The starting design was an 83-residue minibinder of three helices, modelled with its middle helix lying across peptide deformylase from Campylobacterota.

Target sequence: MILEIVKYPDNRLKHKSTEIENFDDELHSFLDDMRETMIARNGIGLAGVQVGILKRVFIINIPNEENEYSDENLLEVINPKIVEKYGNTSYEEGCLSIPEYFETVQRAEKIDVSFFDRHGNEQRKRLSGLHAIAFQHEFDHLNGRVFVERISYMKKRKFEKEWKKRIRE

Starting binder sequence: SRREERRAAAELRKLQRKAKRAERAVARNGNVGQLIFLIQRLKRFLRENEGNPELAKEIKELIKQLLRAIRRARRRERAREQQ

Folding the sequences together gives this model.
């Protein structure tokens, strides 16, 4: 099922999500809907709060070099932790909840993470590149933080002015 | 509306400039991640503008250009690995 995307400045995007306690068919159905929704929107990541479910879950699926989604690249992330961060990089990010706005954000270059898969099995990974950037972006959503909160003050002021005009139109 | 069409045309020109910059960077460093992202961004843009056939055609052409750039970068990567 294609779920509706929660749009900035909806108050739900500001709330901290709660942990998943049951790794059950409801969770699996929700993850399947999130995957379908993200692909239909040409996203590379989607957090539960962005579809109105304030649980600590997100997915990442970065298309391959032929620009195709593959299930083998799907990362389902439940109750994540960022254990350690290394280095610094910058990337022009966008968000399905803030359509048509893109801006450069600074992120850690590499991260060590832990999380659970849909069956409750613990996963530990070191991520770099696009996966590291995407994980940190989606992790912020679980803590009620959108990427425009990580850009410079001057750019944030400009964003807020432009966004107010867009909403009124 | 005409306002929305003018805004979309300006956005396409912006994306064309970003694509040109990204292709140059990929030619230097081989990192196709920026091109993958731009193609996803262009696919969303295409869906939102399917009602404008001329703009849709230009978006599709830019996507094809970026896919060729990815293929070129992959060929260079494979050749380097064989040396």
């Amino acid at each position: 099922m294609i779920l509706e995307i929660v749009k900035y400045p909806d108050n739900r995007l500001k709330h901290k999500s709660t942990e998943i306690e049951n790794f059950d068919d409801e969770l699996h159905s929700f993850l399947d809907d999130m995957r379908e929704t993200m692909i239909a929107r040409n996203g590379i990541g989607l957090a539960g709060v962005q579809v109105g479910i304030l649980k600590r879950v997100f997915i990442i699926n970065i298309p391959n070099e032929e620009n195709e989604y593959s299930d083998e690249n799907l990362l389902e992330v439940i109750n994540p932790k960022i254990v350690e961060k290394y280095g610094n990089t910058s990337y022009e990010e966008g968000c399905l909840s803030i359509p048509e706005y893109f801006e450069t954000v600074q992120r850690a270059e590499k991260i060590d993470v832990s999380f659970f898969d849909r069956h409750g099995n613990e996963q530990r990974k070191r991520l770099s590149g696009l996966h590291a950037i995407a994980f940190q972006h989606e992790f912020d959503h679980l803590n009620g933080r959108v990427f425009v909160e990580r850009i410079s003050y001057m750019k944030k002021r400009k964003f807020e002015k432009e966004w107010k005009k867009r909403i009124r139109e | 509306s005409r306002r929305e069409e003018r805004r979309a045309a300006a956005e396409l020109r912006k994306l064309q400039r970003k694509a040109k910059r990204a292709e140059r960077a990929v030619a230097r460093n081989g990192n196709v991640g920026q091109l993958i992202f731009l193609i996803q961004r262009l696919k969303r843009f295409l869906r939102e503008n399917e009602g404008n056939p001329e703009l849709a055609k230009e978006i599709k052409e830019l996507i094809k250009q970026l896919l060729r750039a990815i293929r070129r970068a992959r060929r260079r990567e494979r050749a380097r690995e064989q040396q």

On that helix, binder Phe37 rested against target Ile44, Tyr91 and Leu130, while binder Arg44 and Arg47 met the target loop around Asn42. The first helix formed salt bridges with target Glu92 and Glu100, and the third reached target Glu65 and Glu66. Every structure and every verdict on binding here was computed, not measured.

The variant containing R44I was predicted to bind the target with about the same tightness as the starting design. Binder Arg44 had leaned on target Arg41 and Asn42 and hydrogen-bonded to the Asn42 backbone, whereas isoleucine only grazed them. New contacts from binder Gln34 to target Tyr91 and binder Gln40 to target Ile44 may have made up the loss. The substitution was not kept.

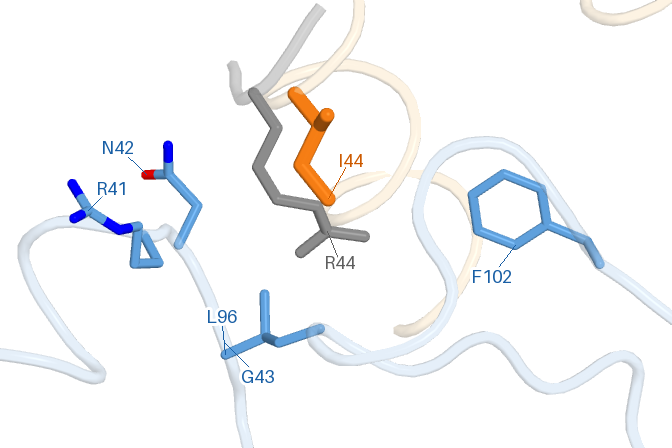
R44I, with the old side chain in gray, the new one in orange and target residues, including Arg41 and Asn42, in blue. The close-ups each come from a single predicted structure, whose polar contacts are dashed; the discussion ignores those that don't recur across predictions.

For predicted binding, R44Y was roughly neutral. Tyrosine brushed target Arg41, Asn42, Pro99 and Glu100 without keeping the arginine's hydrogen bond. Binder Gln40 took up a bond to the Asn42 backbone, which perhaps compensated. The starting design remained the best so far.

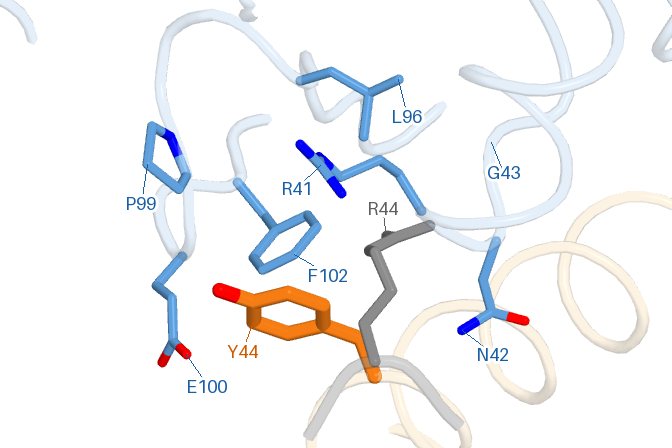
R44Y beside target Arg41, Asn42, Pro99 and Glu100.

Given R41Q, the binder was expected to bind worse. Its Arg41, on the middle helix, had formed a salt bridge with target Glu92 and lain against target Phe102. Glutamine has no charge to pair with a glutamate, but the variant could not be placed reliably on the target, leaving the cause uncertain. It was dropped.

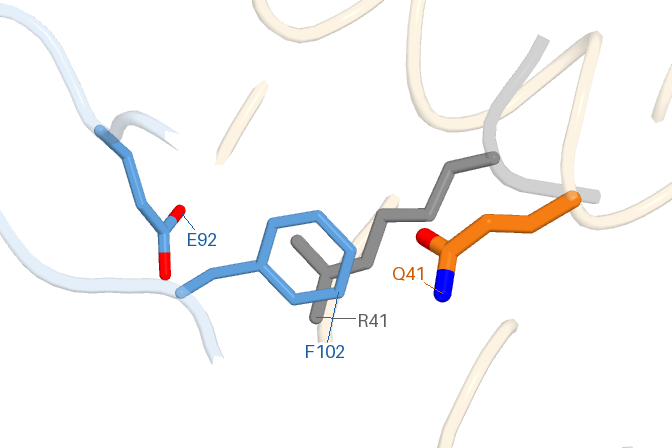
R41Q with target Glu92 and Phe102.

The sequence containing L67Y bound more loosely in the prediction and was also set aside. Binder Leu67, on the third helix, had only skimmed target Glu66 and Asn67. With the bulkier tyrosine no dependable binding arrangement emerged, a result those faint contacts did not explain.

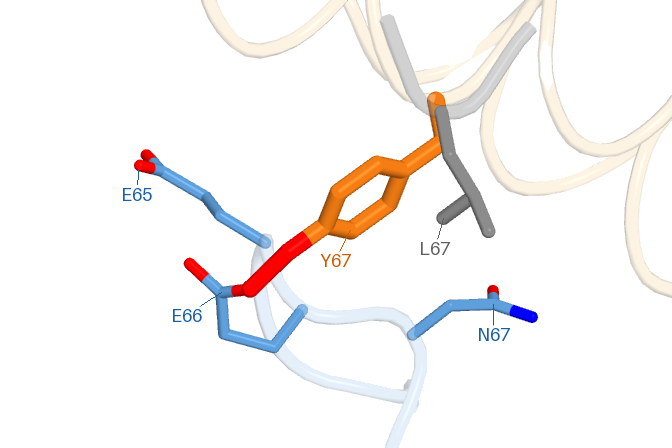
L67Y near target Glu65, Glu66 and Asn67.

R44L was detrimental to computed binding and was not carried forward. Leucine could not offer the arginine's hydrogen bond to the target Asn42 backbone, and the position of the binder became uncertain. Isoleucine had been tolerated without that bond, so its absence alone could not account for the result.

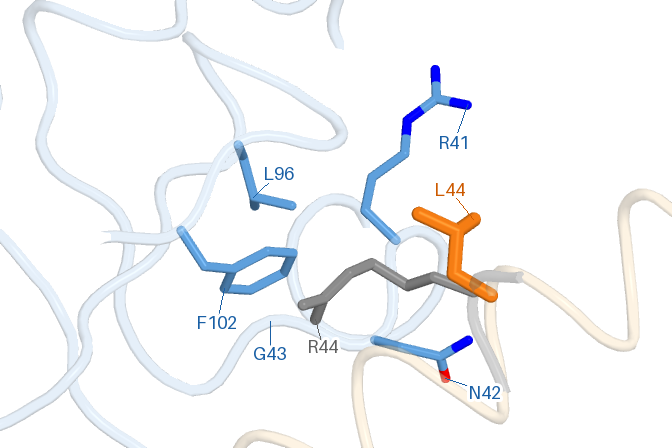
R44L facing target Arg41 and Asn42.

With R44Q, the binder was predicted to bind better, and this became the best design so far. Glutamine kept both the contact with target Asn42 and the hydrogen bond to its backbone. Binder Gln40 also bonded to that backbone, although binder Ile39 and Gln40 lost contacts with target Asn67. A neutral amide plausibly suited the site because it could donate a hydrogen bond without bringing positive charge up to target Arg41.

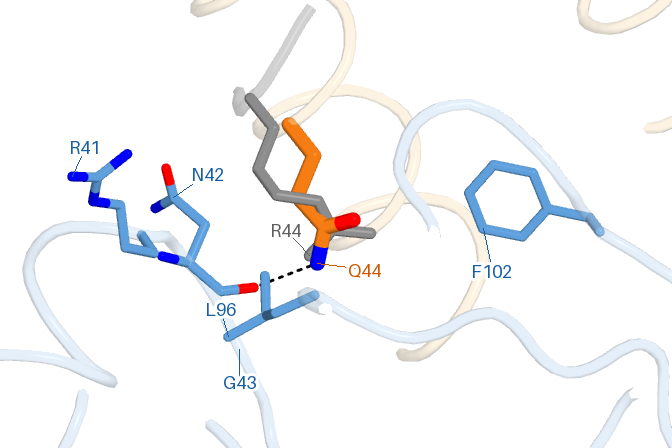
R44Q alongside target Arg41, Asn42 and Leu96.

The variant that added R41L was modelled as binding far more loosely than the best design so far, and was discarded. Leucine gave up the salt bridge to target Glu92, and no trustworthy complex was obtained. Although a hydrophobic side chain could in principle suit target Phe102, this branched one may have fitted poorly beside it.

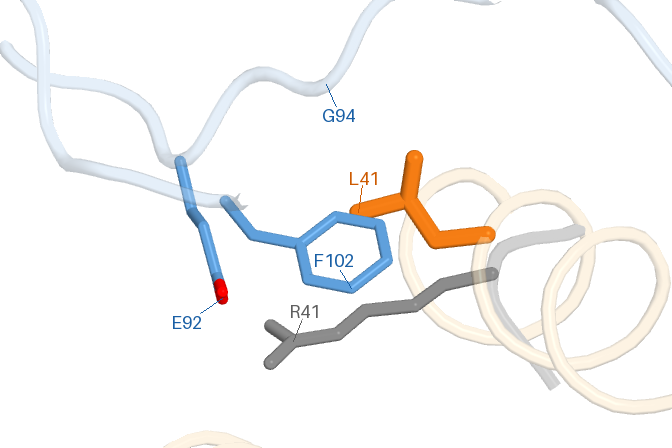
R41L with target Glu92, Gly94 and Phe102.

N31I was strongly detrimental to predicted binding and was rejected. Binder Asn31 sat in the loop leading into the middle helix and had no lasting contact with the target, so lost contacts could not explain why the variant failed to dock convincingly. Asparagine often caps helices and supports turns, and isoleucine may have disturbed the binder's own shape.

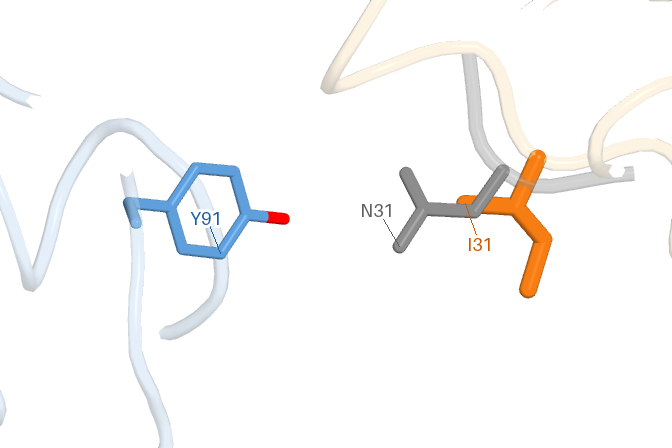
N31I near target Tyr91, with the variant laid onto the earlier design's pose.

Once given R47D, the binder was expected to bind better. In the best design so far, its Arg47 had lain against target Arg41, putting like charges together. Aspartate removed that pairing and hydrogen-bonded to target Asn42, and the relief of repulsion probably helped. On the first helix, binder Arg3 gained a salt bridge to target Glu169 and binder Arg7 settled against target Arg166, though binder Glu4 also came close to the like-charged Glu169. R47D was carried forward with R44Q.

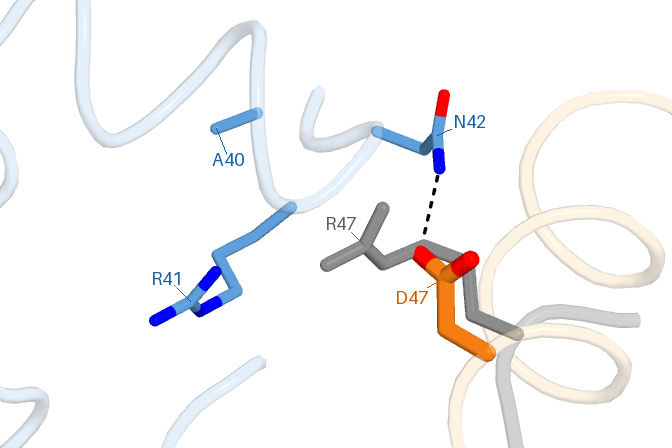
R47D next to target Ala40, Arg41 and Asn42.

The sequence containing I36L was predicted to bind more loosely and was not retained. Binder Ile36, on the middle helix, had nestled against target Pro63 and Glu65, while leucine made only glancing contact with target Pro63 and Asn64. The two side chains are the same size, which suggested that the position of the branch mattered against this loop.

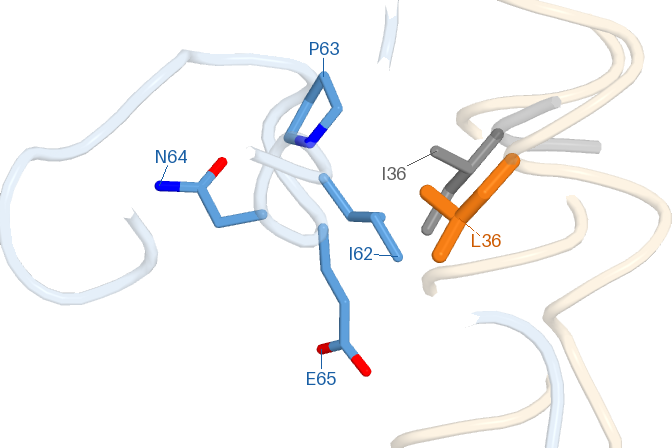
I36L against target Ile62, Pro63, Asn64 and Glu65.

For computed binding, Q44F was highly detrimental, so glutamine stayed. Binder Gln44 had bonded to the target Asn42 backbone and touched target Leu96, but phenylalanine merely skirted target Arg41 and Asn42. The first helix also lost contacts with target Arg166 and Glu169, and new contacts from binder Gln34 and Ile36 evidently did not compensate. Tyrosine had been neutral here, but in place of arginine in an earlier design, so the likely lesson was the value of glutamine more than an intolerance of rings.

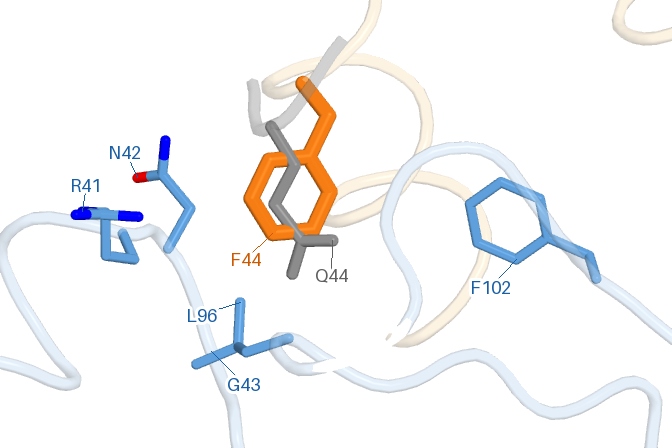
Q44F with target Arg41, Asn42 and Leu96.

With R7Y, the binder was expected to bind worse. Its Arg7 had formed a salt bridge with target Glu169 and rested against target Arg166 despite their shared charge. Tyrosine held no stable contact, and the salt bridge from binder Arg3 to Glu169 disappeared too. The arginine seemed to help tether the first helix to the end of the target chain, and it was retained.

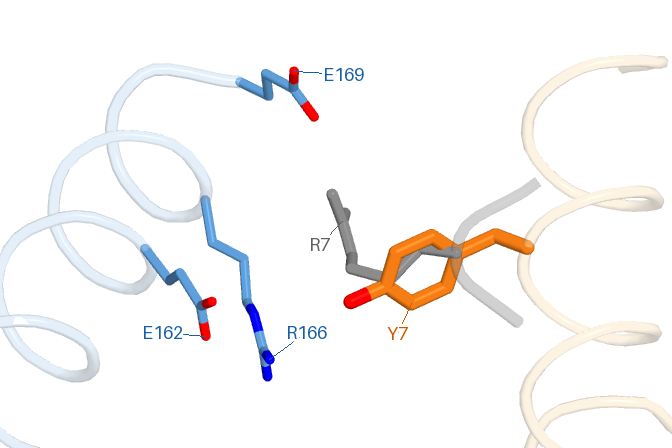
R7Y near target Glu162, Arg166 and Glu169.

The variant containing I36V bound more loosely in the model and was dropped. Valine preserved the contact with target Pro63 but no longer reached target Glu65. Together with the leucine result, this suggested that the site favored both the branching and the length of isoleucine.

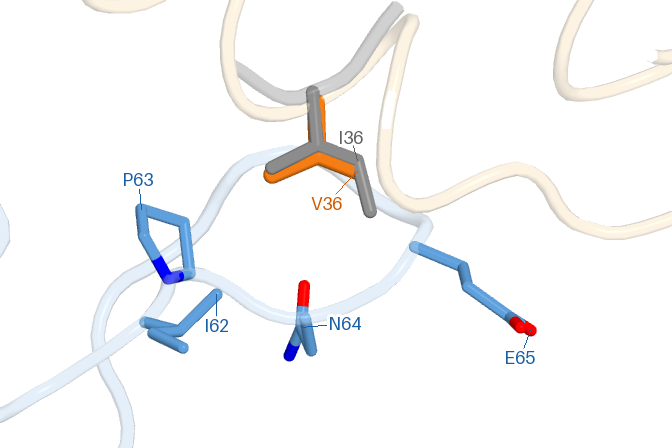
I36V beside target Pro63 and Glu65.

R41A was beneficial for predicted binding and joined R44Q and R47D in the best design so far. Alanine gave up the salt bridge to target Glu92 but still touched target Phe102. Binder Glu11 and Lys14 gained hydrogen bonds to the Phe102 backbone, with Glu11 also lying against that residue, while binder Ile36 and Leu67 lost contacts along the target loop from Pro63 to Asn67. A very small side chain may have let the first helix close in. Glutamine and leucine, tried in earlier designs, would have sacrificed the salt bridge without freeing as much room.

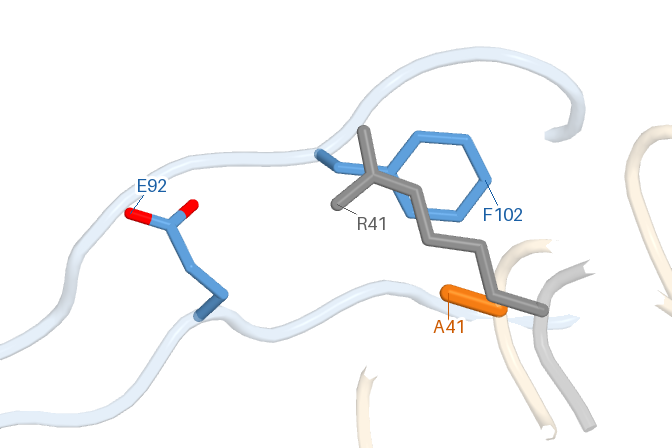
R41A with target Glu92 and Phe102.

Given I39T, the binder was predicted to bind worse, and isoleucine was kept. Both side chains at this middle-helix position only grazed target Asn67, so the local contacts offered little explanation. Elsewhere, binder Lys14 lost its bonds to target Phe102 and Glu103 and binder Val32 left target Glu65, while binder Ile36 and Phe37 gained contacts. Threonine, more polar and less suited to a helix, may have shifted how the binder sat.

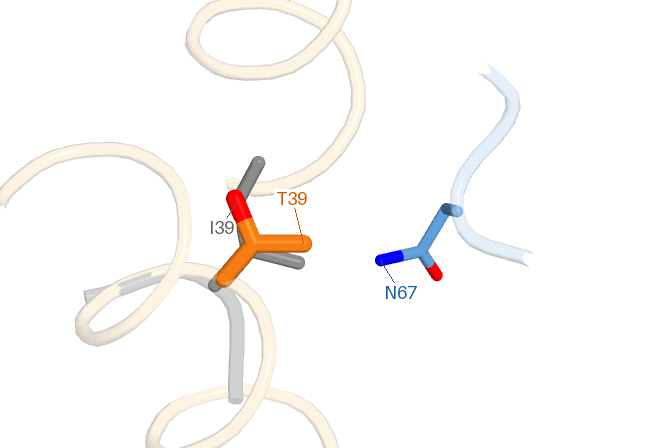
I39T near target Asn67.

The best design overall carried R41A, R44Q and R47D. It was predicted to bind far better than the starting design, with a confidently modelled interface.

Final binder sequence: SRREERRAAAELRKLQRKAKRAERAVARNGNVGQLIFLIQALKQFLDENEGNPELAKEIKELIKQLLRAIRRARRRERAREQQ

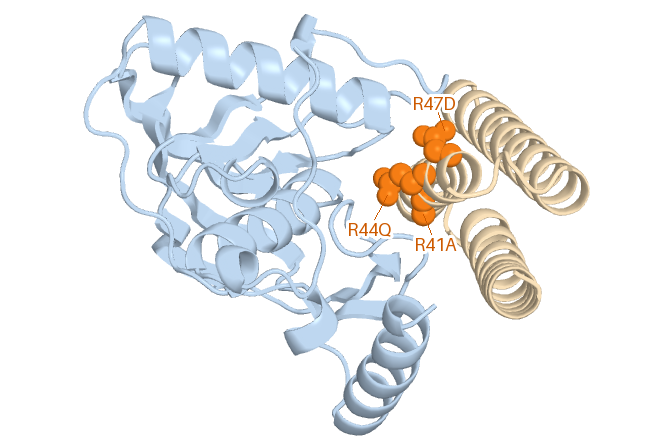
The final complex, with the target in pale blue, the binder in pale orange and the side chains that differ from the start as orange spheres.

For this target, the predictions favored a middle helix with hydrophobic residues at its center and polar ones toward the Asn42 loop. Binder Phe37, never varied, covered target Ile44, Tyr91, Leu130 and Ile133, and binder Gln40, also untested, bonded to target Asn42, Asn67 and Tyr69. Isoleucine was preferred at binder positions 36 and 39, although in the final design Ile36 had moved against target Leu130. Facing target Asn42, the favored side chains were a neutral hydrogen-bond donor at binder position 44 and aspartate in place of arginine at 47.

The models also favored alanine at binder position 41, with the first helix close to target Phe102 and basic residues meeting target acids: binder Arg3 and Arg7 with Glu169, and binder Lys14 and Lys18 with Glu103 and Glu92. They argued against positive charge beside target Arg41, medium-sized side chains at binder position 41, replacing binder Gln44 with a hydrophobic residue, and tyrosine at binder positions 7 or 67. They also favored keeping binder Asn31, even though it made no sustained contact with the target.